# Fitting a nanobody to the helices of an A/B barrel protein

A helical surface that mixes hydrocarbon side chains with lysines and glutamates poses a chemical problem: a binder must cover the nonpolar groups without stripping water from charges it cannot compensate. The target here, a bacterial stress-response A/B barrel domain-containing protein, presents such a surface.

Target sequence: MTKHYGMFQFKEGVTEEEITLCFVTMKAMVGKIPGLLNMEYGPYDSTEGLNDGYTHGFIMDFESPEAREAYLPHPIHEEVKALVVPKLERVVVFDFNI

Starting nanobody: QVQLVESGGGVVQPGRSLRLSCAASGFTLIRLLLGWYRQAPGKQRELVARIFSLLGDANYADSVKGRFTISRDNSKNTMYLQMNSLKPEDTAVYYCAAIRSLGLLFASTYWGQGTQVTVSS

Structure prediction before any mutation:
Amino acid sequence: MTKHYGMFQFKEGVTEEEITLCFVTMKAMVGKIPGLLNMEYGPYDSTEGLNDGYTHGFIMDFESPEAREAYLPHPIHEEVKALVVPKLERVVVFDFNI
Amino acid sequence: QVQLVESGGGVVQPGRSLRLSCAASGFTLIRLLLGWYRQAPGKQRELVARIFSLLGDANYADSVKGRFTISRDNSKNTMYLQMNSLKPEDTAVYYCAAIRSLGLLFASTYWGQGTQVTVSS
Repeated sequence: MTKHYGMFQFKEGVTEEEITLCFVTMKAMVGKIPGLLNMEYGPYDSTEGLNDGYTHGFIMDFESPEAREAYLPHPIHEEVKALVVPKLERVVVFDFNI
Repeated sequence: QVQLVESGGGVVQPGRSLRLSCAASGFTLIRLLLGWYRQAPGKQRELVARIFSLLGDANYADSVKGRFTISRDNSKNTMYLQMNSLKPEDTAVYYCAAIRSLGLLFASTYWGQGTQVTVSS
């Protein structure tokens, strides 16, 4: 199992409706990109404040590191990025196996 | 040279229909996020509809939902906007757009020149 974990900081002026559309669209890739098994997402909700300005997180489950590597250049993923990337101020990604 | 060219605009009465076309030359529309935007006088450009070529989903502004349909024809490298039940508030210059992701924080947007749609009695 490979975890593809990321955090977004959206640009100023991006609405909650637009943010939801981004994540719903990302989740729609599940079942359409081979080896992408699941995705979950949500807003930062901790009082610790250790989020470094990132406002939302997501985590994707891949069946293997090979499936994650095939996902990165996948044409469906590129289309979804065309919606999401223009709305981002920053993104960080941290991938790991379990 | 990359170009998007809109056609199909015009003057119509309320309740009538128009079909806009957006033809691409110098590049393929496959794998790009495609959309229609509009700009009324004195207003900001707003999204009307978008379509994912491979994912297959389409999104619409609330103001046009149920009346407008975005579609594409890969064999003609063309995107369409079918506009039914047109209202005076749909009056605007309509632009087609194709968006390509460029790395983590950049995207390149190709815009057409625009086509005028005027809905008046």

All structures and outcomes are computed rather than measured, so every statement about binding is a prediction from a modelled interface. Numbering runs sequentially along each chain and follows no antibody scheme. Each candidate makes replacements in the incumbent, the best nanobody so far.

## 1. D57R and G103I

Binder D57 in CDR2 grazes target A28 and K32, while G103 in CDR3 grazes target V85. Against the incumbent, D57R with G103I is predicted to bind more weakly. No reliable pose emerges, and the charge reversal cannot be separated from the added bulk.

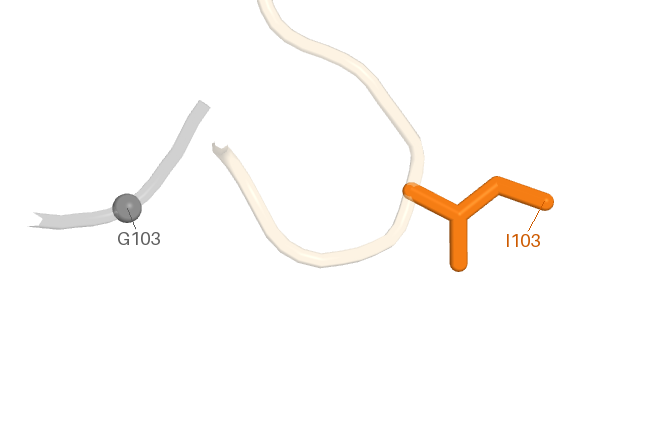
G103I is overlaid on the earlier pose, with the old residue gray and the new one orange; target residues, otherwise blue, are too distant to appear. Here and below, any dashes link polar atoms that lie close in one sampled model; a bond that most other predictions lack is treated as absent in the text.

## 2. F52I and N59F

In CDR2, F52 rests against target T25, E79 and L83, and N59 against target L21. When F52I and N59F are introduced, predicted binding declines. The complex is too uncertain to show which replacement is responsible.

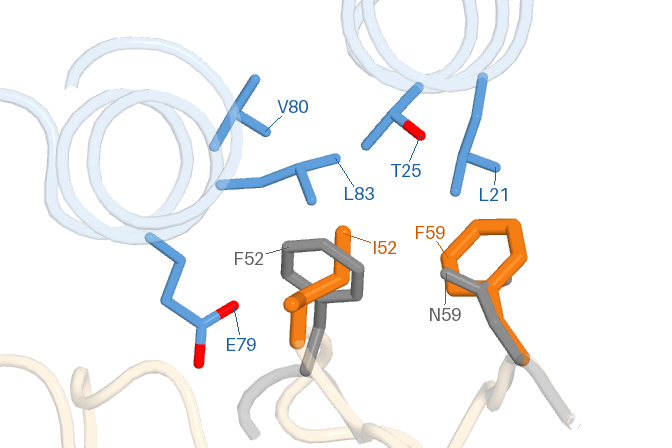
F52I and N59F are overlaid on the earlier pose near target L21, T25, E79 and L83.

## 3. S101T

The binder is changed by S101T, at a CDR3 serine that meets target K81. No net effect on binding is predicted. Threonine keeps that contact, reaches target A82 and hydrogen-bonds to target E78, but these additions bring no evident advantage, and serine stays.

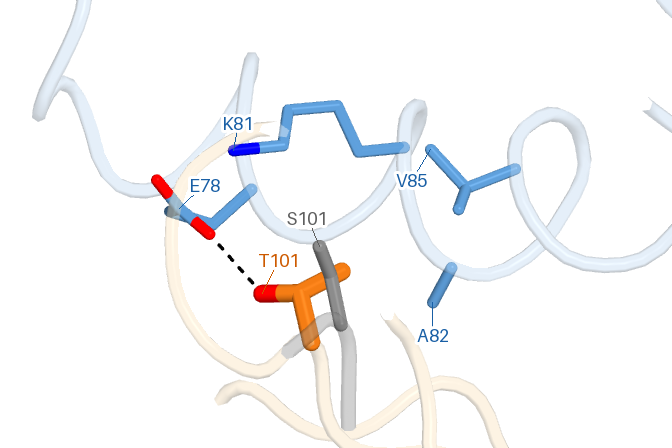
S101T is shown with target E78, K81 and A82.

## 4. L33R

L33 in CDR1 lies against target A82 and L83. L33R pushes predicted binding downward. No dependable pose results, but a charged group is probably a poor partner for two hydrocarbon side chains.

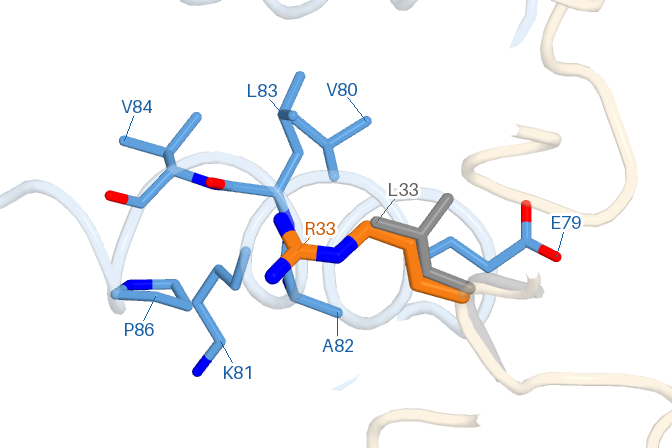
L33R is overlaid on the earlier pose beside target A82 and L83.

## 5. L33I and F52Y

Binder L33 and F52 share target L83 among their contacts. L33I moves a branch point, and F52Y adds a hydroxyl. Compared with the incumbent, the pair gives weaker predicted binding. The geometry is unresolved, and either change could carry the cost.

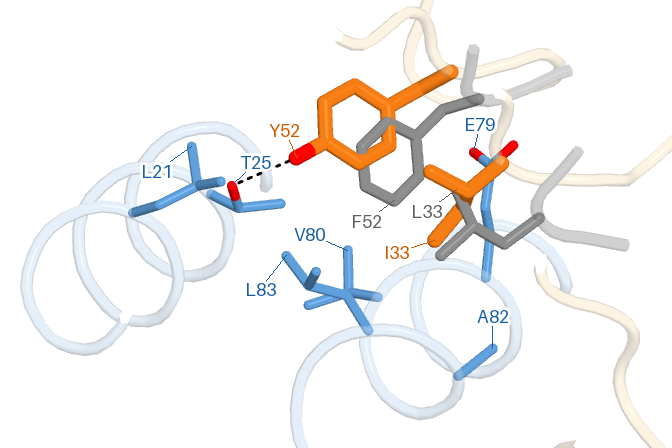
L33I and F52Y appear with target T25, E79, A82 and L83.

## 6. L105I

L105 in CDR3 touches V91 on a target strand. When L105I is introduced, predicted binding holds steady. Isoleucine keeps the contact, and the backbone of binder G103 gains a hydrogen bond to target K81. Either isomer seems to fit, and the incumbent stands.

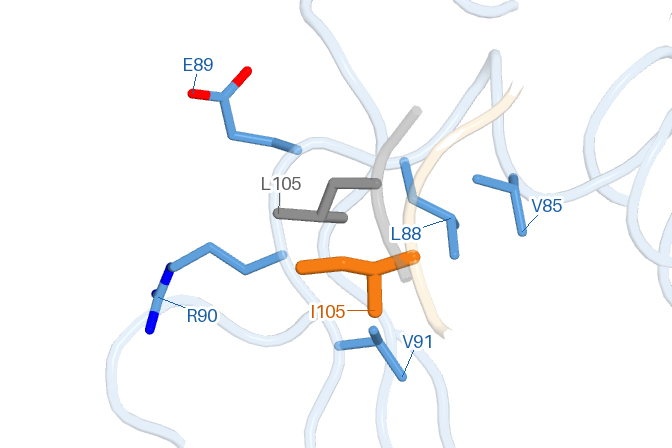
L105I is shown near target V85, R90 and V91.

## 7. S101A

S101A removes the hydroxyl from the serine beside target K81. What follows is an enhancement of predicted binding, and this candidate becomes the incumbent. Alanine still meets K81, while binder L55 loses its packing against target K32. The contacts do not explain the gain, though shedding a hydroxyl, which serine and threonine both carry, may lower the cost of displacing water.

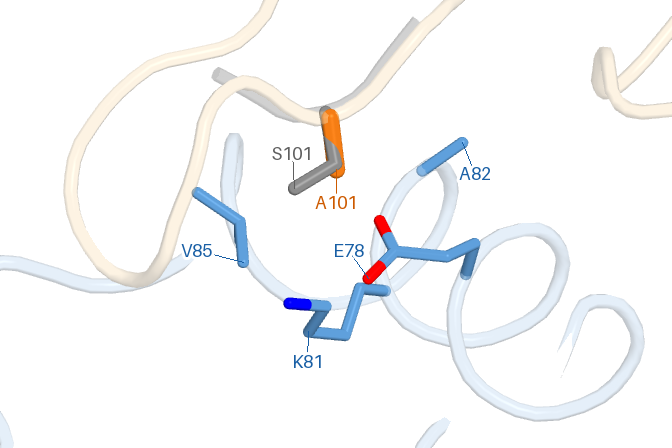
S101A is shown with target E78, K81 and A82.

## 8. I30V

I30 in CDR1 only brushes target E79. I30V leaves predicted binding essentially where it was. Valine makes no persistent contact, which suggests a peripheral position, and it is not carried forward.

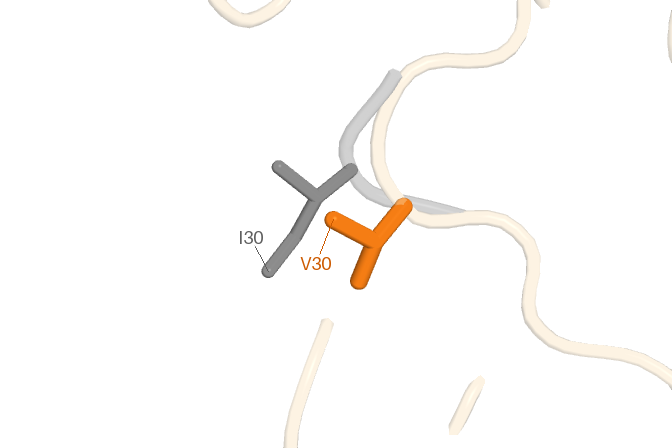
I30V appears with no target residue near enough to draw.

## 9. L55Y and L104F

L55 in CDR2 contacts target A28, and its backbone hydrogen-bonds to target K32 and E79. L104 in CDR3 skims target K81, V85 and V91. Against the incumbent, L55Y with L104F is predicted to be far weaker. The nanobody has no reliable placement; one or both rings may crowd the interface.

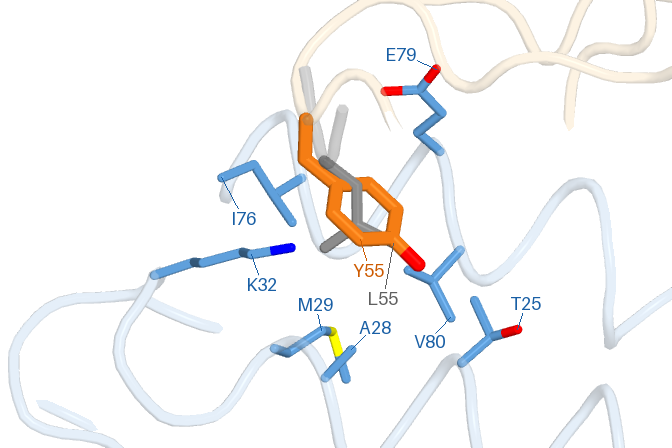
L55Y is shown among target A28, K32, I76 and E79.

## 10. F52K

Binder F52 covers target T25, E79 and L83. When F52K is introduced, predicted binding declines sharply. Lysine might seem a natural partner for the glutamate, but no trustworthy pose supports that pairing. Burying a charge beside target L83 may cost more than it returns.

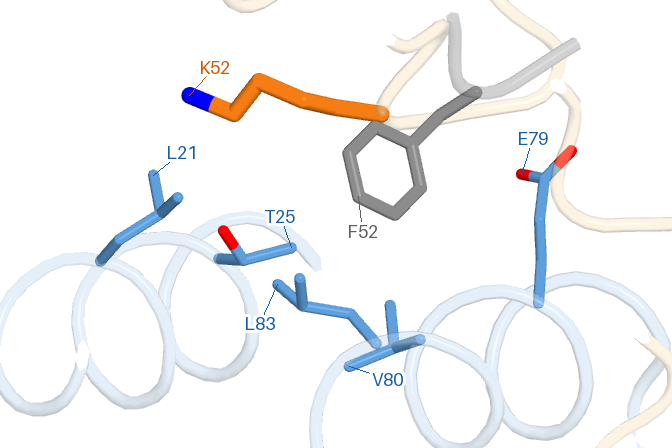
F52K is overlaid on the earlier pose near target T25, E79 and L83.

## 11. L33V and L104F

L33V shortens the side chain on target A82 and L83, and L104F enlarges one lightly touching target K81, V85 and V91. A large impairment of predicted binding follows, with no settled pose. Valine may fall short of its partners, but its effect is not isolated from that of L104F.

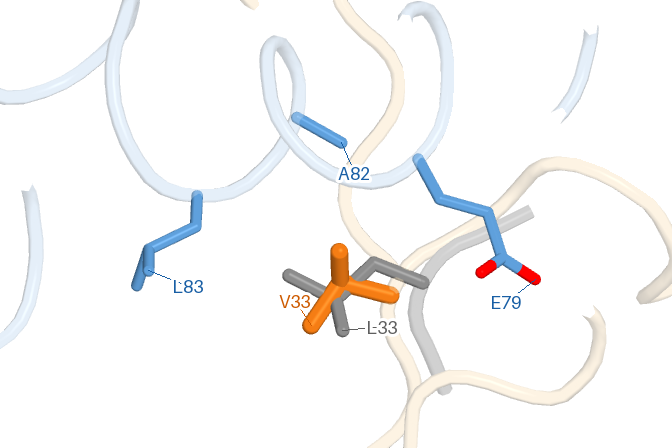
L33V appears with target E79, A82 and L83.

## 12. L55S

Binder L55 sits against target A28, with backbone bonds to target K32 and E79. L55S pushes predicted binding downward and leaves the pose uncertain. Serine could offer the same backbone groups, so the loss probably reflects the missing hydrocarbon.

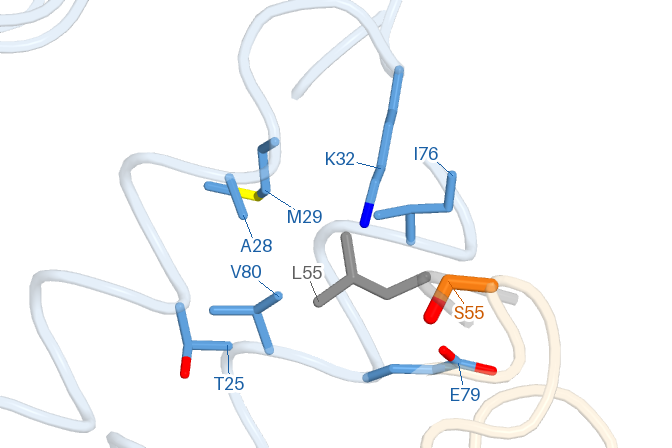
L55S is shown among target A28, K32, I76 and E79.

## 13. L55E

L55E puts a carboxylate in place of the same leucine beside target A28. Relative to the incumbent, predicted binding is far weaker. The new contacts cannot be assigned, but lost nonpolar packing and repulsion from target E79 are plausible causes.

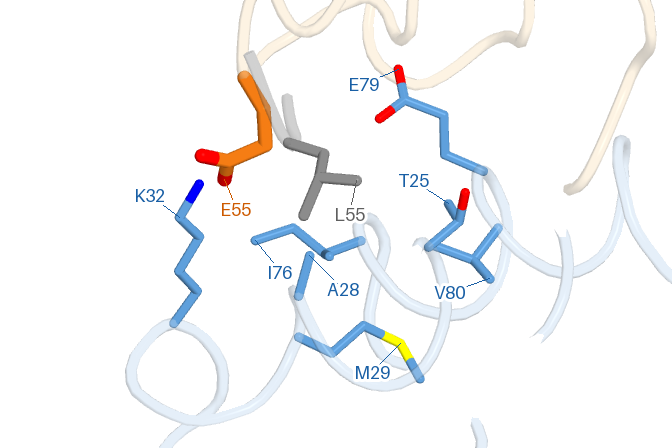
L55E is overlaid on the earlier pose near target A28, K32 and E79.

## 14. R50Q and F52L

R50 in CDR2 leans on target L83 and lies near the like charge of target K87. Binder F52 spans target T25, E79 and L83. When R50Q and F52L are introduced, predicted binding improves greatly, and both enter the incumbent.

Q50 only grazes target L21 and L83, and L52 rests on target E79. Binder L55 regains packing against target K32 but gives up its backbone bond there and its contact with target A28. Relief of charge repulsion may help, as may a smaller nonpolar residue at 52, but neither replacement can be credited alone.

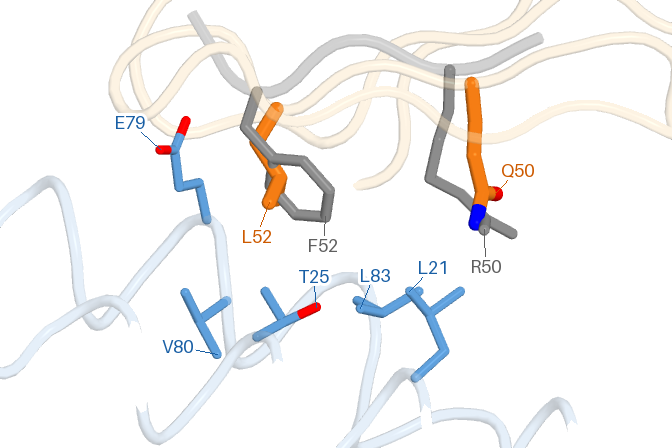
R50Q and F52L appear with target L21, T25, E79 and L83.

## 15. L33W

The binder is changed by L33W, at the leucine covering target A82 and L83. Severe impairment of binding is predicted. There is no dependable pose, but the indole ring is probably too large for this spot.

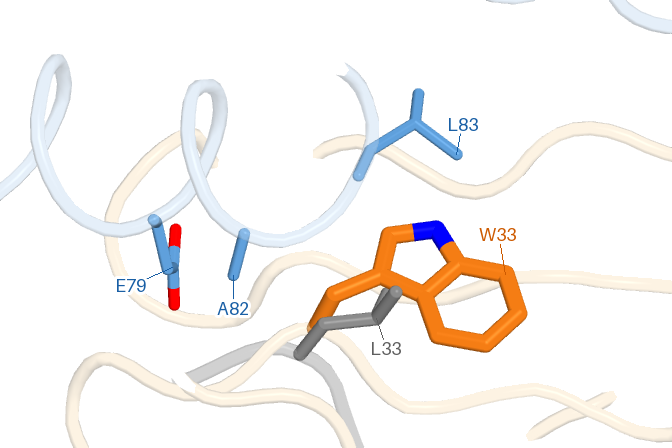
L33W is shown with target E79, A82 and L83.

## 16. R31G

R31 in CDR1 lies against target P75. R31G pushes predicted binding upward and is carried forward. The side-chain contact gives way to a hydrogen bond between the backbones of G31 and target E79. Glycine's small size and flexibility may let the loop approach the helix more closely.

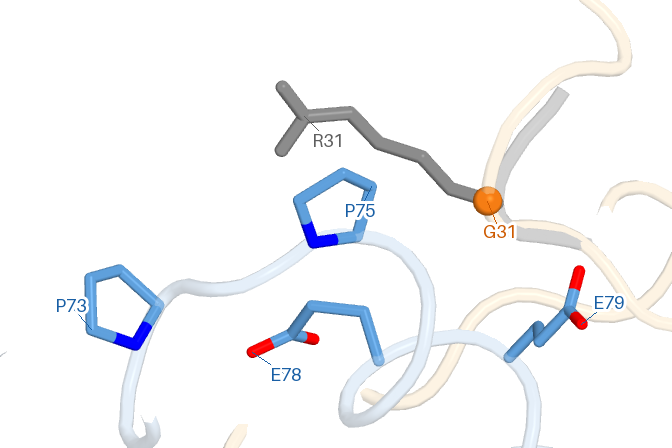
R31G appears near target P75, E78 and E79.

## 17. L55G

Binder L55 now nestles against target K32 and I76, with a backbone bond to target E79. Against the incumbent, L55G is predicted to be far weaker. Glycine merely brushes K32. Binder G31 and L54 also lose their backbone bonds to E79, and L54 its packing there, suggesting that the leucine steadies its neighbors.

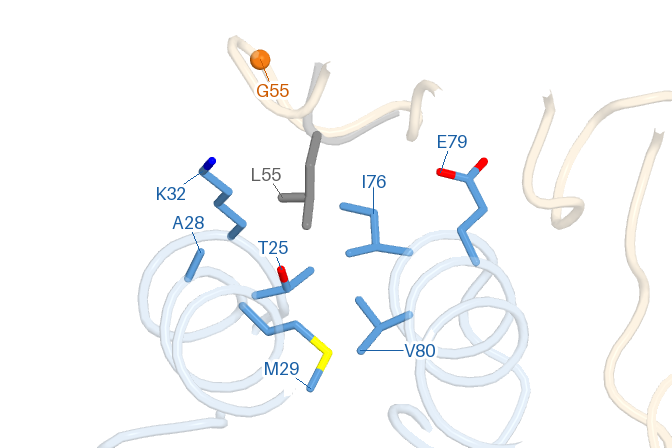
L55G is shown among target K32, I76 and E79.

## 18. L52Y

Binder L52 rests on target E79. When L52Y is introduced, predicted binding declines steeply. Tyrosine contacts target T25, E79 and L83 and hydrogen-bonds to T25, so the contacts alone do not explain the loss. Accommodating the long ring and dehydrating its hydroxyl may outweigh them.

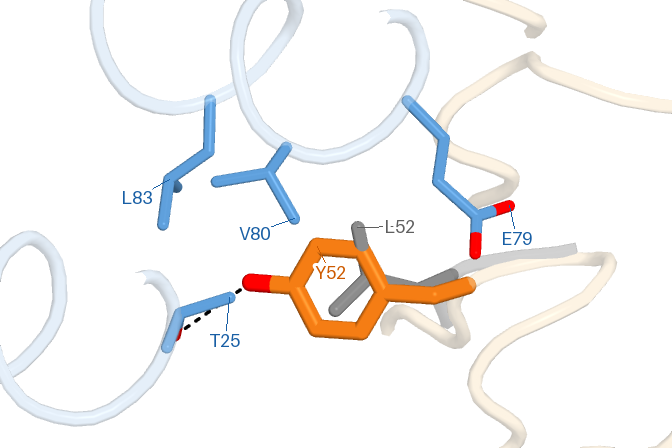
L52Y appears with target T25, E79 and L83.

## 19. L54R

L54R changes a CDR2 leucine that covers target P75, I76 and E79 and bonds to E79 through its backbone. A large impairment of predicted binding follows. Arginine keeps these interactions except the one with I76, and binder G31 loses its bond to E79. Nonpolar cover for I76 appears more valuable than a positive charge near the glutamate.

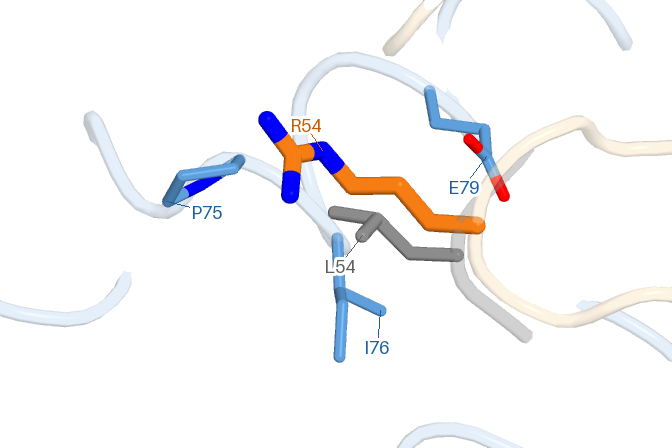
L54R is shown with target P75, I76 and E79.

## What this target wants from a binder

The best design in the series carries R31G, R50Q, F52L and S101A. It is predicted to bind far better than the starting nanobody, and its interface is modelled with confidence.

Final nanobody: QVQLVESGGGVVQPGRSLRLSCAASGFTLIGLLLGWYRQAPGKQRELVAQILSLLGDANYADSVKGRFTISRDNSKNTMYLQMNSLKPEDTAVYYCAAIRALGLLFASTYWGQGTQVTVSS

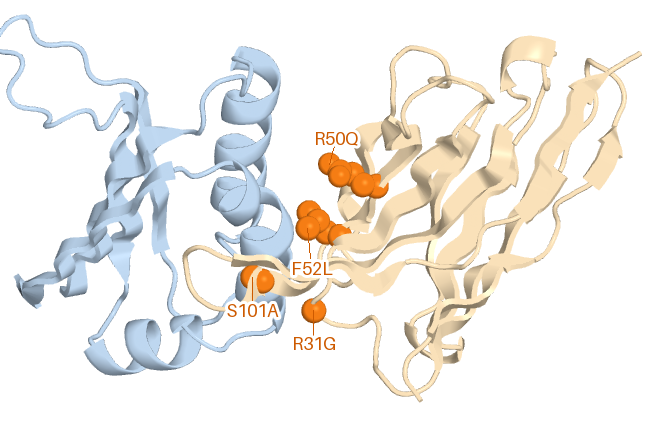
The final complex shows the target in pale blue and the binder in pale orange, with the changed side chains as orange spheres.

The predictions favor surrounding target E79 with uncharged hydrogen-bonding groups: the backbones of binder G31, S53, L54 and L55, together with the S53 hydroxyl. Around these, they favor leucines. Binder L33 covers target A82 and L83, L54 covers target P75 and I76, and L55 meets target K32 and I76. Leucine at 52 and glutamine at 50 are favored as a pair.

Small residues are preferred at binder positions 31 and 101, glycine and alanine respectively. In CDR3, I99 meets target A82, while L104 and L105 reach target V91, and isoleucine appears to serve about equally at 105.

The predictions disfavor the charged replacements tried at binder positions 33, 52, 54 and 55, as well as tryptophan at 33, tyrosine at 52, and serine or glycine at 55. An extra side-chain hydrogen bond is not, by itself, a reason to expect stronger binding.